# Shaping a nanobody against a ParE toxin

The target is the ParE toxin of the parDE type II toxin-antitoxin system from Chitinophaga.

Target sequence: MSYTIAYQKVAIEEYELAIDWYAERSEQAAENLVIAIKEKLDLLRTEPDRYRKTYRQFREVALKKYPYSIVYFINEADKMVIITSIYHHKRSPLNKYKKK

Starting nanobody, numbered sequentially along its chain: QVQLVESGGGLVQAGGSLRLSCAASGLTSSIIGMGWFRQAPGKEREFVAAISRRGSTNYADSVKGRFTISRDNSKNTQYLQMNSLKPEDTAVYYCAASEHGPYRRPSLYDYWGQGTQVTVSS

Computed backbone of the complex, before any changes:
Amino acid sequence: MSYTIAYQKVAIEEYELAIDWYAERSEQAAENLVIAIKEKLDLLRTEPDRYRKTYRQFREVALKKYPYSIVYFINEADKMVIITSIYHHKRSPLNKYKKK
Amino acid sequence: QVQLVESGGGLVQAGGSLRLSCAASGLTSSIIGMGWFRQAPGKEREFVAAISRRGSTNYADSVKGRFTISRDNSKNTQYLQMNSLKPEDTAVYYCAASEHGPYRRPSLYDYWGQGTQVTVSS
Repeated sequence: MSYTIAYQKVAIEEYELAIDWYAERSEQAAENLVIAIKEKLDLLRTEPDRYRKTYRQFREVALKKYPYSIVYFINEADKMVIITSIYHHKRSPLNKYKKK
Repeated sequence: QVQLVESGGGLVQAGGSLRLSCAASGLTSSIIGMGWFRQAPGKEREFVAAISRRGSTNYADSVKGRFTISRDNSKNTQYLQMNSLKPEDTAVYYCAASEHGPYRRPSLYDYWGQGTQVTVSS
């Protein structure tokens, strides 16, 4: 059984900004970022509870070669993984769990 | 969970134009990237164009300046305007959508349409 991935608006915007930043510098780096994120999200489809909670309902998985983490929570009732942030590690942590 | 339906294919003379449409339905909030691929008989499927939710575009070199991709997020629909068509543009054109922020690789796309035939006569 697999879970459905859905993005909150801010997470989409963060992901697109990250892609644009790398694409301006190297198309290969931007493609590799997409591949790295896809690999983690594919794992979350089948094992969404693989990563322990870091704050309240939120869970986090870091990318190996990029300074980003995927922040998410699980909506078990609807079998959904809700991506709340593609979070750059150097941003202020005060905004890390801000989904409102 | 996402269904894609292409339309707008057909037969056109060289130098002519066609506009392809692709409407997405279902869980469309998961779509970050959309794009077009094409496959001629006996050839591998090749990248044509892609567009992000923000409107950033990417084109294969063979279509730059002739094809324009666009997207209406309120209708979950993307479009491919094809101008100055050449016989070598003849192929089945596939609409694709991705949950990940797509680029040129077809393996980055999660959903595919059934394809629409474009034939450019010389």

All structures and binding effects here are computed predictions, not measurements.

## CDR2 and the toxin's Glu16

What does R54F do in the nanobody's CDR2, where Arg54 lies against toxin Glu16 and Leu17 and forms a salt bridge with Asp20? Predicted affinity falls, and the starting design remains the template. The variant cannot be placed reliably, perhaps because a bulky, nonpolar ring suits this acidic patch poorly.

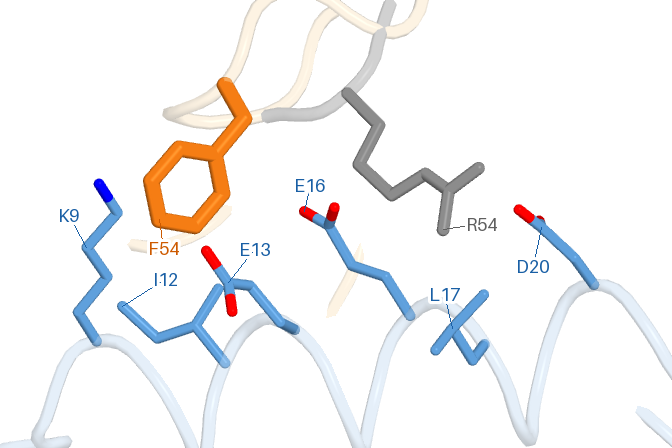
R54F near Glu16, Leu17 and Asp20, with the old side chain gray, the new one orange and target residues blue. Each close-up shows one of several predicted models, with close polar atoms joined by dashes; the discussion ignores those that don't recur across predictions.

How about R53Y, replacing an arginine that rests on toxin Ile12 and Glu16? This design is predicted to bind much more tightly and becomes the template. Tyr53 keeps the Ile12 contact and makes a backbone hydrogen bond to Glu16, while nanobody Ser29 pairs backbones with toxin Tyr7. The ring may seat better on Ile12, helping CDR1 settle.

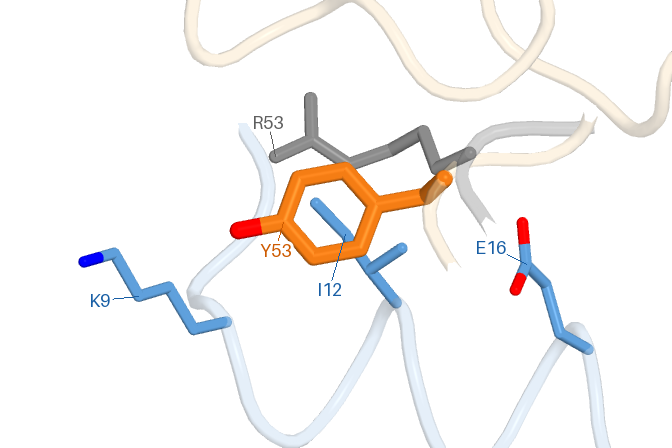
R53Y beside target Lys9, Ile12 and Glu16.

## CDR3 and the toxin's helices

Can phenylalanine stand in for CDR3's Arg105, which packs against toxin Glu31 and pairs with its charge? R105F underperforms in silico. The ring still touches Glu31, but the salt bridge is gone, which probably explains the decline.

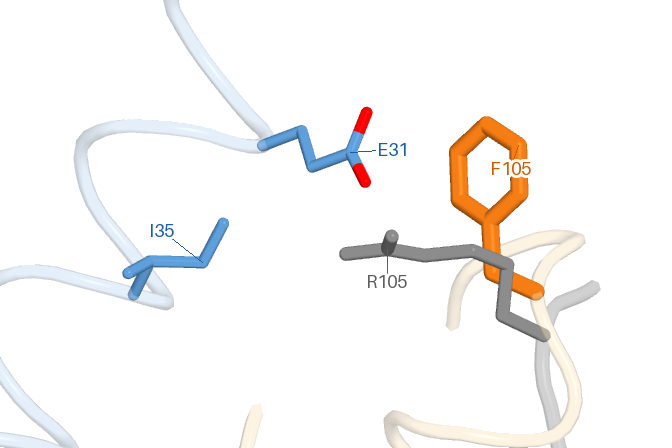
R105F near target Glu31 and Ile35.

What if S30Y, Y53R, Y103D and R105K come together? Ser30 grazes toxin residues 5–7, Tyr53 holds Ile12 and Glu16, Tyr103 touches Val34, and Arg105 pairs with Glu31. The modelled interaction gets far weaker, with no dependable binding geometry. Undoing R53Y and bringing aspartate near the toxin's glutamates are both plausible causes.

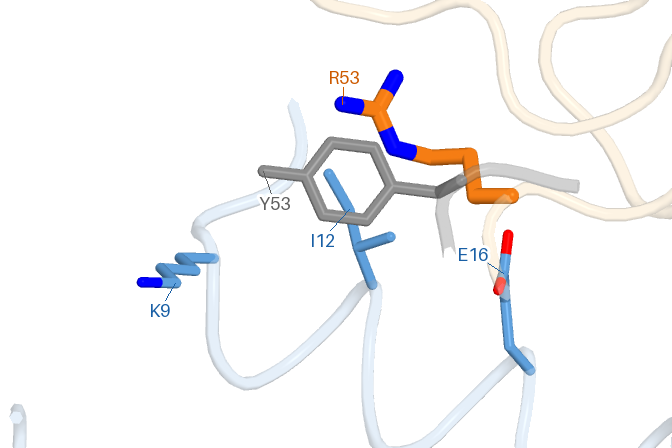
Y53R with target Lys9, Ile12 and Glu16.

His100 hydrogen-bonds to toxin Tyr15 and packs against it, Val34 and Lys38, so what does H100Q change? The substitution is expected to reduce affinity. Glutamine keeps that hydrogen bond, adds one to the Val34 backbone and reaches Leu41, but stops packing on Tyr15 and Val34. A flat ring seems to fill this site better.

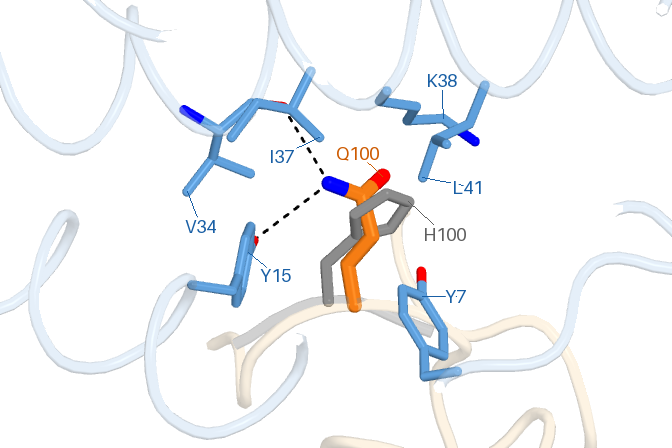
H100Q among target Tyr15, Val34, Lys38 and Leu41.

Where does Y103R lead, given that Tyr103 leans on toxin Val34? Predicted affinity rises, and this becomes the template. Arg103 forms a salt bridge with toxin Glu27, and nanobody Leu108 gains contact with Glu31. Matching the helix's negative charge appears to be worth more than the tyrosine's packing.

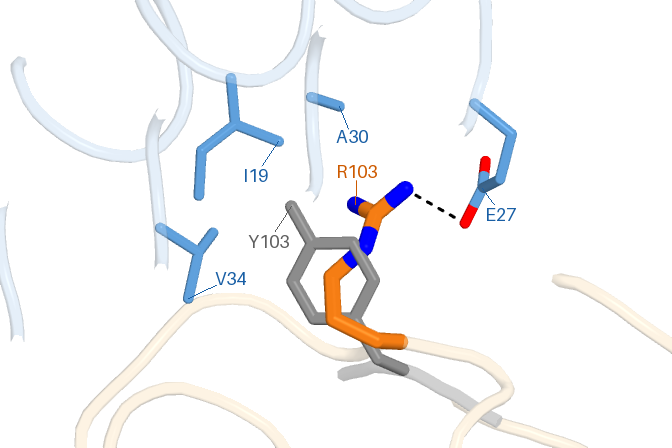
Y103R near target Glu27, Ala30 and Val34.

## CDR1 and its neighboring loops

How do I32Y, Y53H, G101Q and R105E fare jointly? Ile32 sits against toxin Tyr7, Ile12, Tyr15 and Glu16; Tyr53 touches Lys9, Ile12 and Glu16; Gly101 skims Ile19; and Arg105 pairs with Glu31. The variant is predicted to bind more weakly. Gln101 gains packing, but Tyr32 has no stable contact, His53 only brushes the toxin, and Glu105 puts like charge beside Glu31. Any of these drawbacks could be responsible.

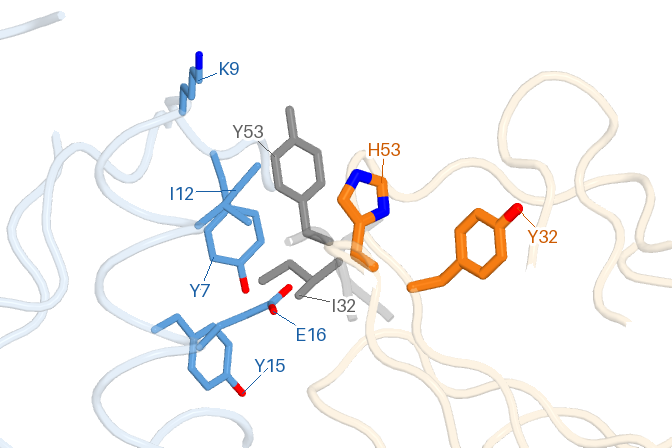
I32Y and Y53H near target Tyr7, Ile12, Tyr15 and Glu16.

What follows from S29G, S30R, R103K and L108R? Ser29 pairs backbones with toxin Tyr7, Ser30 grazes that strand, Arg103 bridges to Glu27, and Leu108 touches Glu31. Predicted affinity falls sharply. The backbone bond and the Glu27 bridge survive, and Arg108 adds a bridge to Glu31. However, Arg30 lands near toxin Arg45, making repulsion one suspect in this combined round.

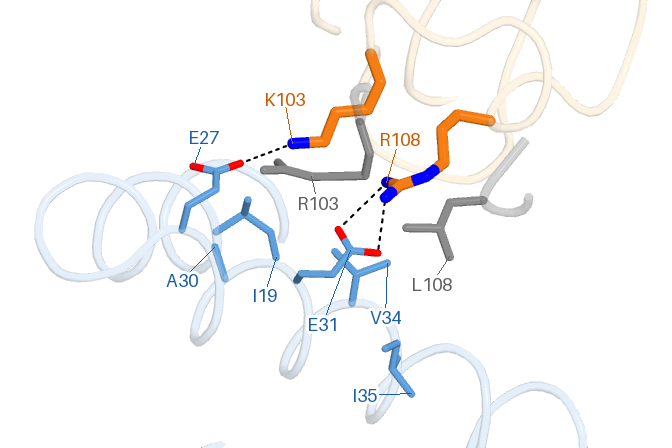
R103K and L108R near target Glu27, Glu31 and Val34.

With Arg103 now present, how does R105F fare in place of the arginine paired with toxin Glu31? The modelled interaction gets weaker. Phe105 again offers packing alone, suggesting that the nearby arginine cannot replace the lost bridge.

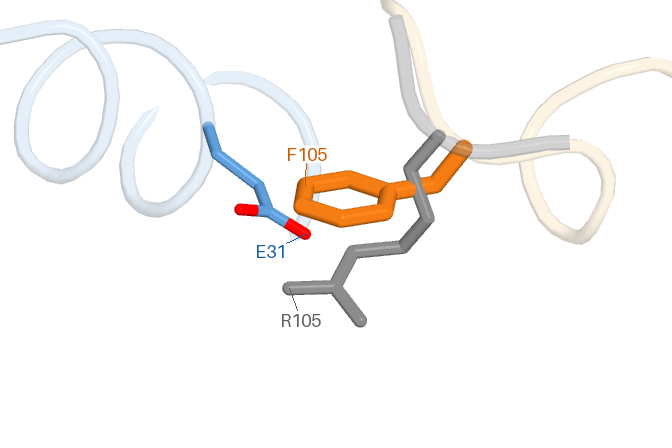
R105F beside target Glu31.

Ser30 makes only glancing contact with toxin Ile5, Ala6 and Tyr7; what happens with S30H? It underperforms the template in silico. Histidine engages the strand no better, while nanobody Ser29 loses its bond to Tyr7 and Arg54 its bridge to Glu16. The added bulk may shift the loops.

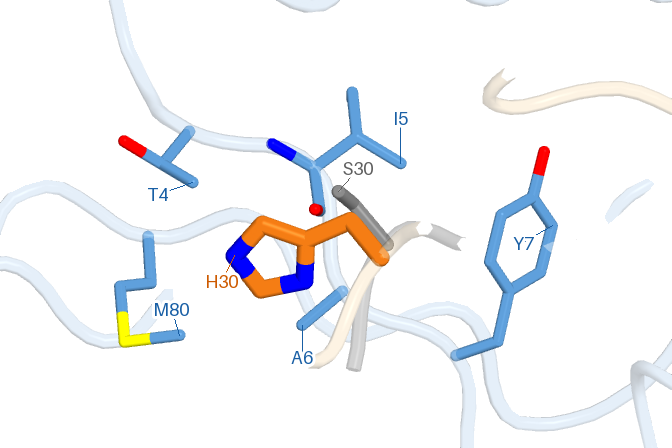
S30H alongside target Ile5, Ala6 and Tyr7.

And the combination S30L, Y53E, R54K and R103Y? Ser30 skirts the toxin's strand, Tyr53 touches Lys9, Ile12 and Glu16, Arg54 bridges to Glu16 and Asp20, and Arg103 to Glu27. These substitutions are expected to reduce affinity greatly, and no convincing complex emerges. They remove both earlier gains and put an acid near toxin Glu16, though the individual effects cannot be separated.

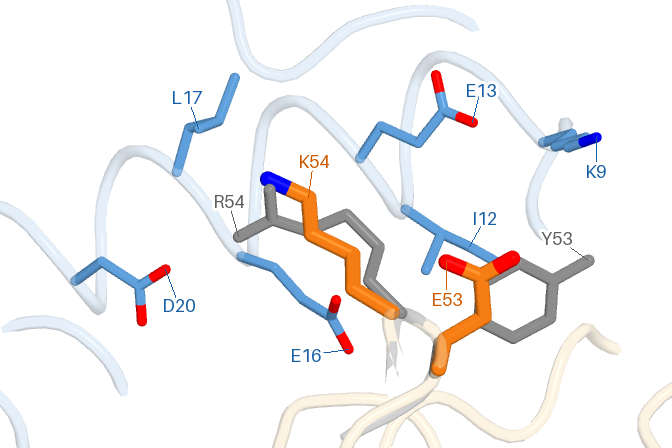
R54K and Y53E, laid onto the earlier design's pose, near target Ile12, Glu16 and Asp20.

What comes of S29F, S30G, R54G and G101S? Ser29 bonds to the backbone of toxin Tyr7, Ser30 and Gly101 lightly touch the strand and Ile19 respectively, and Arg54 bridges to Glu16 and Asp20. The modelled interaction gets stronger, so all four enter the template. Phe29 packs on toxin Ala6 and Met80, Ser101 meets Ile19, and His100 extends to Ile37 and Leu41. Gly30 stays peripheral, and Gly54 keeps only a backbone bond to Glu16. The added packing may outweigh the lost bridges, but no single substitution can be credited.

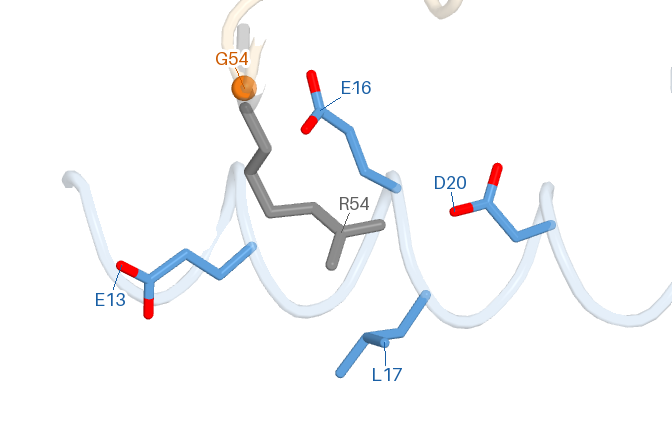
R54G near target Glu16, Leu17 and Asp20.

## The CDR3 contacts around Glu27 and Glu31

On this template, what is the effect of R105F, with Arg105 still bridging to toxin Glu31? Predicted affinity drops steeply. Phe105 lies against Glu27 and Glu31 without pairing charges. Nanobody Arg103 leaves Glu31 and Val34 and reaches Ile19 and Asp20, and Arg104 loses its bond to Glu27. The Arg105 bridge may therefore help position the whole loop.

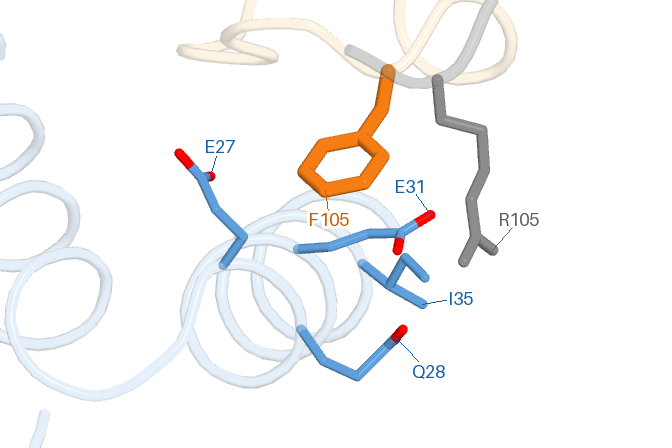
R105F near target Glu27 and Glu31.

What does L108G do to the leucine resting on toxin Glu31 and Val34? The design is predicted to bind far more weakly. Glycine makes no lasting contact, nanobody Arg103 loses Val34, and Arg104 loses Glu27. Leucine probably both covers the helix and braces CDR3.

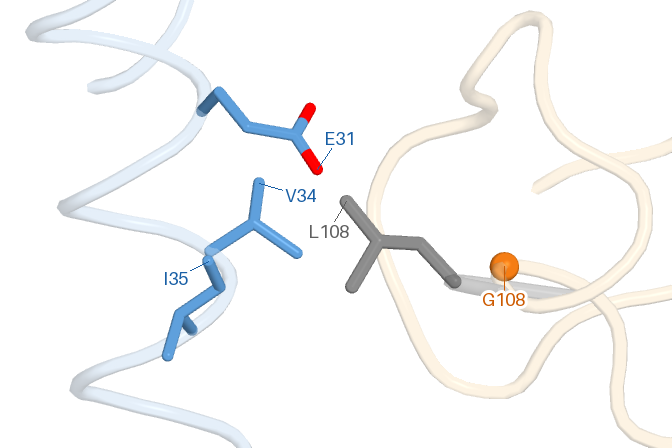
L108G near target Glu31, Val34 and Ile35.

How does R104K compare, where Arg104 touches toxin Glu27 and makes a backbone hydrogen bond to it? Predicted affinity is essentially unchanged, and the template stays. Lysine keeps both contacts, which apparently do not require arginine's particular tip.

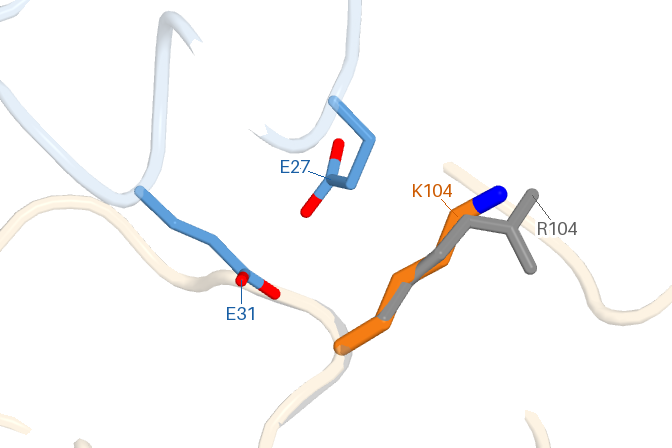
R104K beside target Glu27 and Glu31.

## The surface around Ile12 and Tyr15

What happens when I32V shortens the side chain nestled against toxin Tyr7, Ile12 and Tyr15? It performs about equally in silico and is not adopted. Valine loses Tyr15 but retains Tyr7 and Ile12, which seems sufficient.

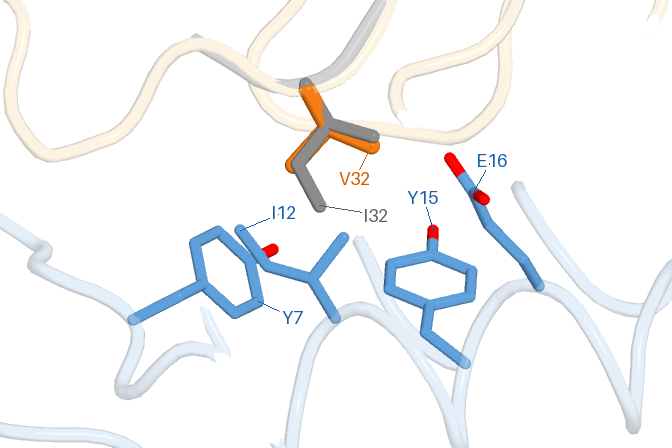
I32V among target Tyr7, Ile12 and Tyr15.

How does the nanobody respond to G30N, Y53W, H100L and S101L? Gly30 skims the toxin's strand, Tyr53 holds Ile12 and Glu16, His100 bonds to Tyr15 and packs from Val34 to Leu41, and Ser101 touches Ile19. The modelled interaction gets much weaker. Trp53 preserves its contacts, and Asn30 and Leu101 add some. But Leu100 lacks the Tyr15 hydrogen bond and misses Ile37 and Leu41, while nanobody Glu99 loses its bond to Tyr7. Disruption around position 100 is a plausible cause, though not isolated.

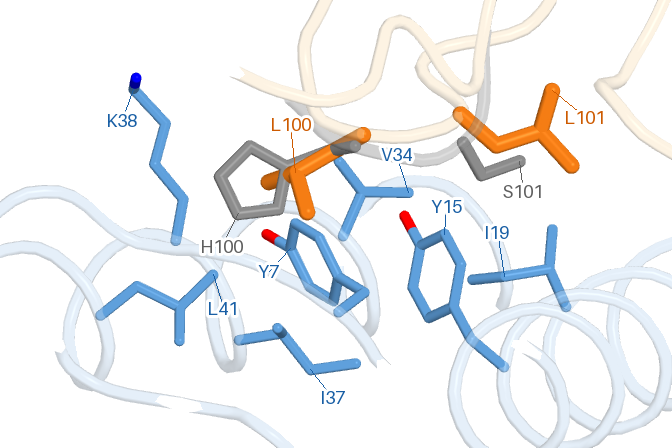
H100L and S101L near target Tyr15, Ile19, Val34 and Leu41.

What about I32R, G54N, N58D and R103E? Ile32 packs on toxin Tyr7, Ile12 and Tyr15, Gly54 bonds to Glu16, Asn58 brushes Glu27, and Arg103 pairs with Glu27 and touches Glu31 and Val34. Predicted affinity falls a long way, and the variant's placement is uncertain. A charge in the hydrophobic patch and new acids facing Glu27 could each contribute.

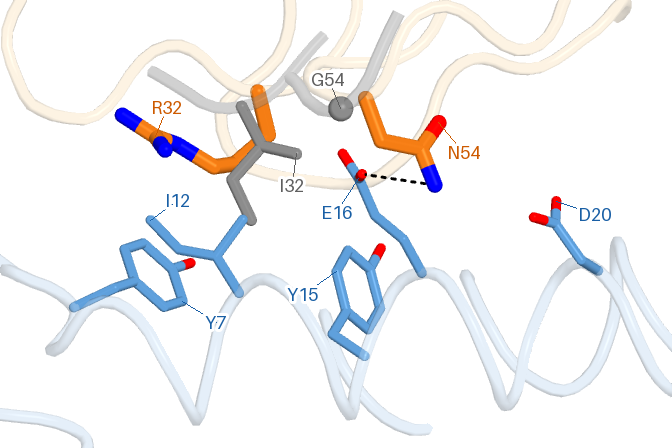
I32R and G54N near target Tyr7, Ile12, Tyr15 and Glu16.

## What the predictions favor

The best design carries S29F, S30G, R53Y, R54G, G101S and Y103R. It has a confidently modelled interface and far outperforms the starting nanobody in silico.

Its sequence: QVQLVESGGGLVQAGGSLRLSCAASGLTFGIIGMGWFRQAPGKEREFVAAISYGGSTNYADSVKGRFTISRDNSKNTQYLQMNSLKPEDTAVYYCAASEHSPRRRPSLYDYWGQGTQVTVSS

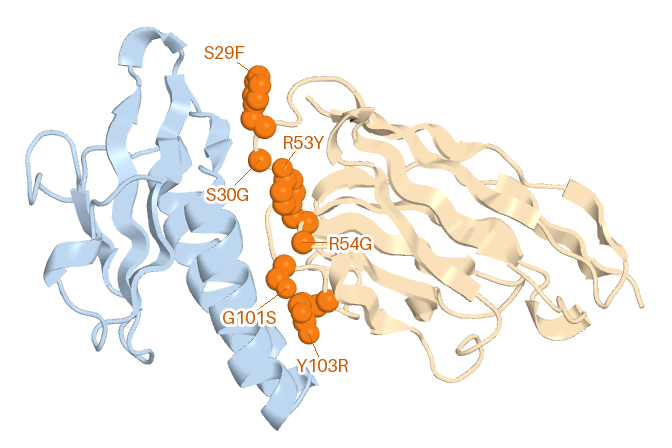
The final complex, with the target pale blue, the binder pale orange and side chains that differ from the start as orange spheres.

Against the toxin's Tyr7 and Ile12, the predictions favor a compact branched side chain, isoleucine or valine, at nanobody position 32, with Tyr53 also covering Ile12. In CDR3, Glu99 bonds to toxin Tyr7 and pairs with Arg45, and the His100 ring combines a hydrogen bond to Tyr15 with broad packing. The acidic helix favors arginines at 103 and 105, facing Glu27 and Glu31, with Leu108 covering Val34. Position 104 accepts arginine or lysine. Phe29, Gly30, Gly54 and Ser101 are supported only as a group.

The predictions argue against phenylalanine at 54 or 105, glutamine at 100 and glycine at 108. Bulk at 30 and acids facing the toxin's glutamates also look unfavorable, although that evidence comes mostly from combined substitutions.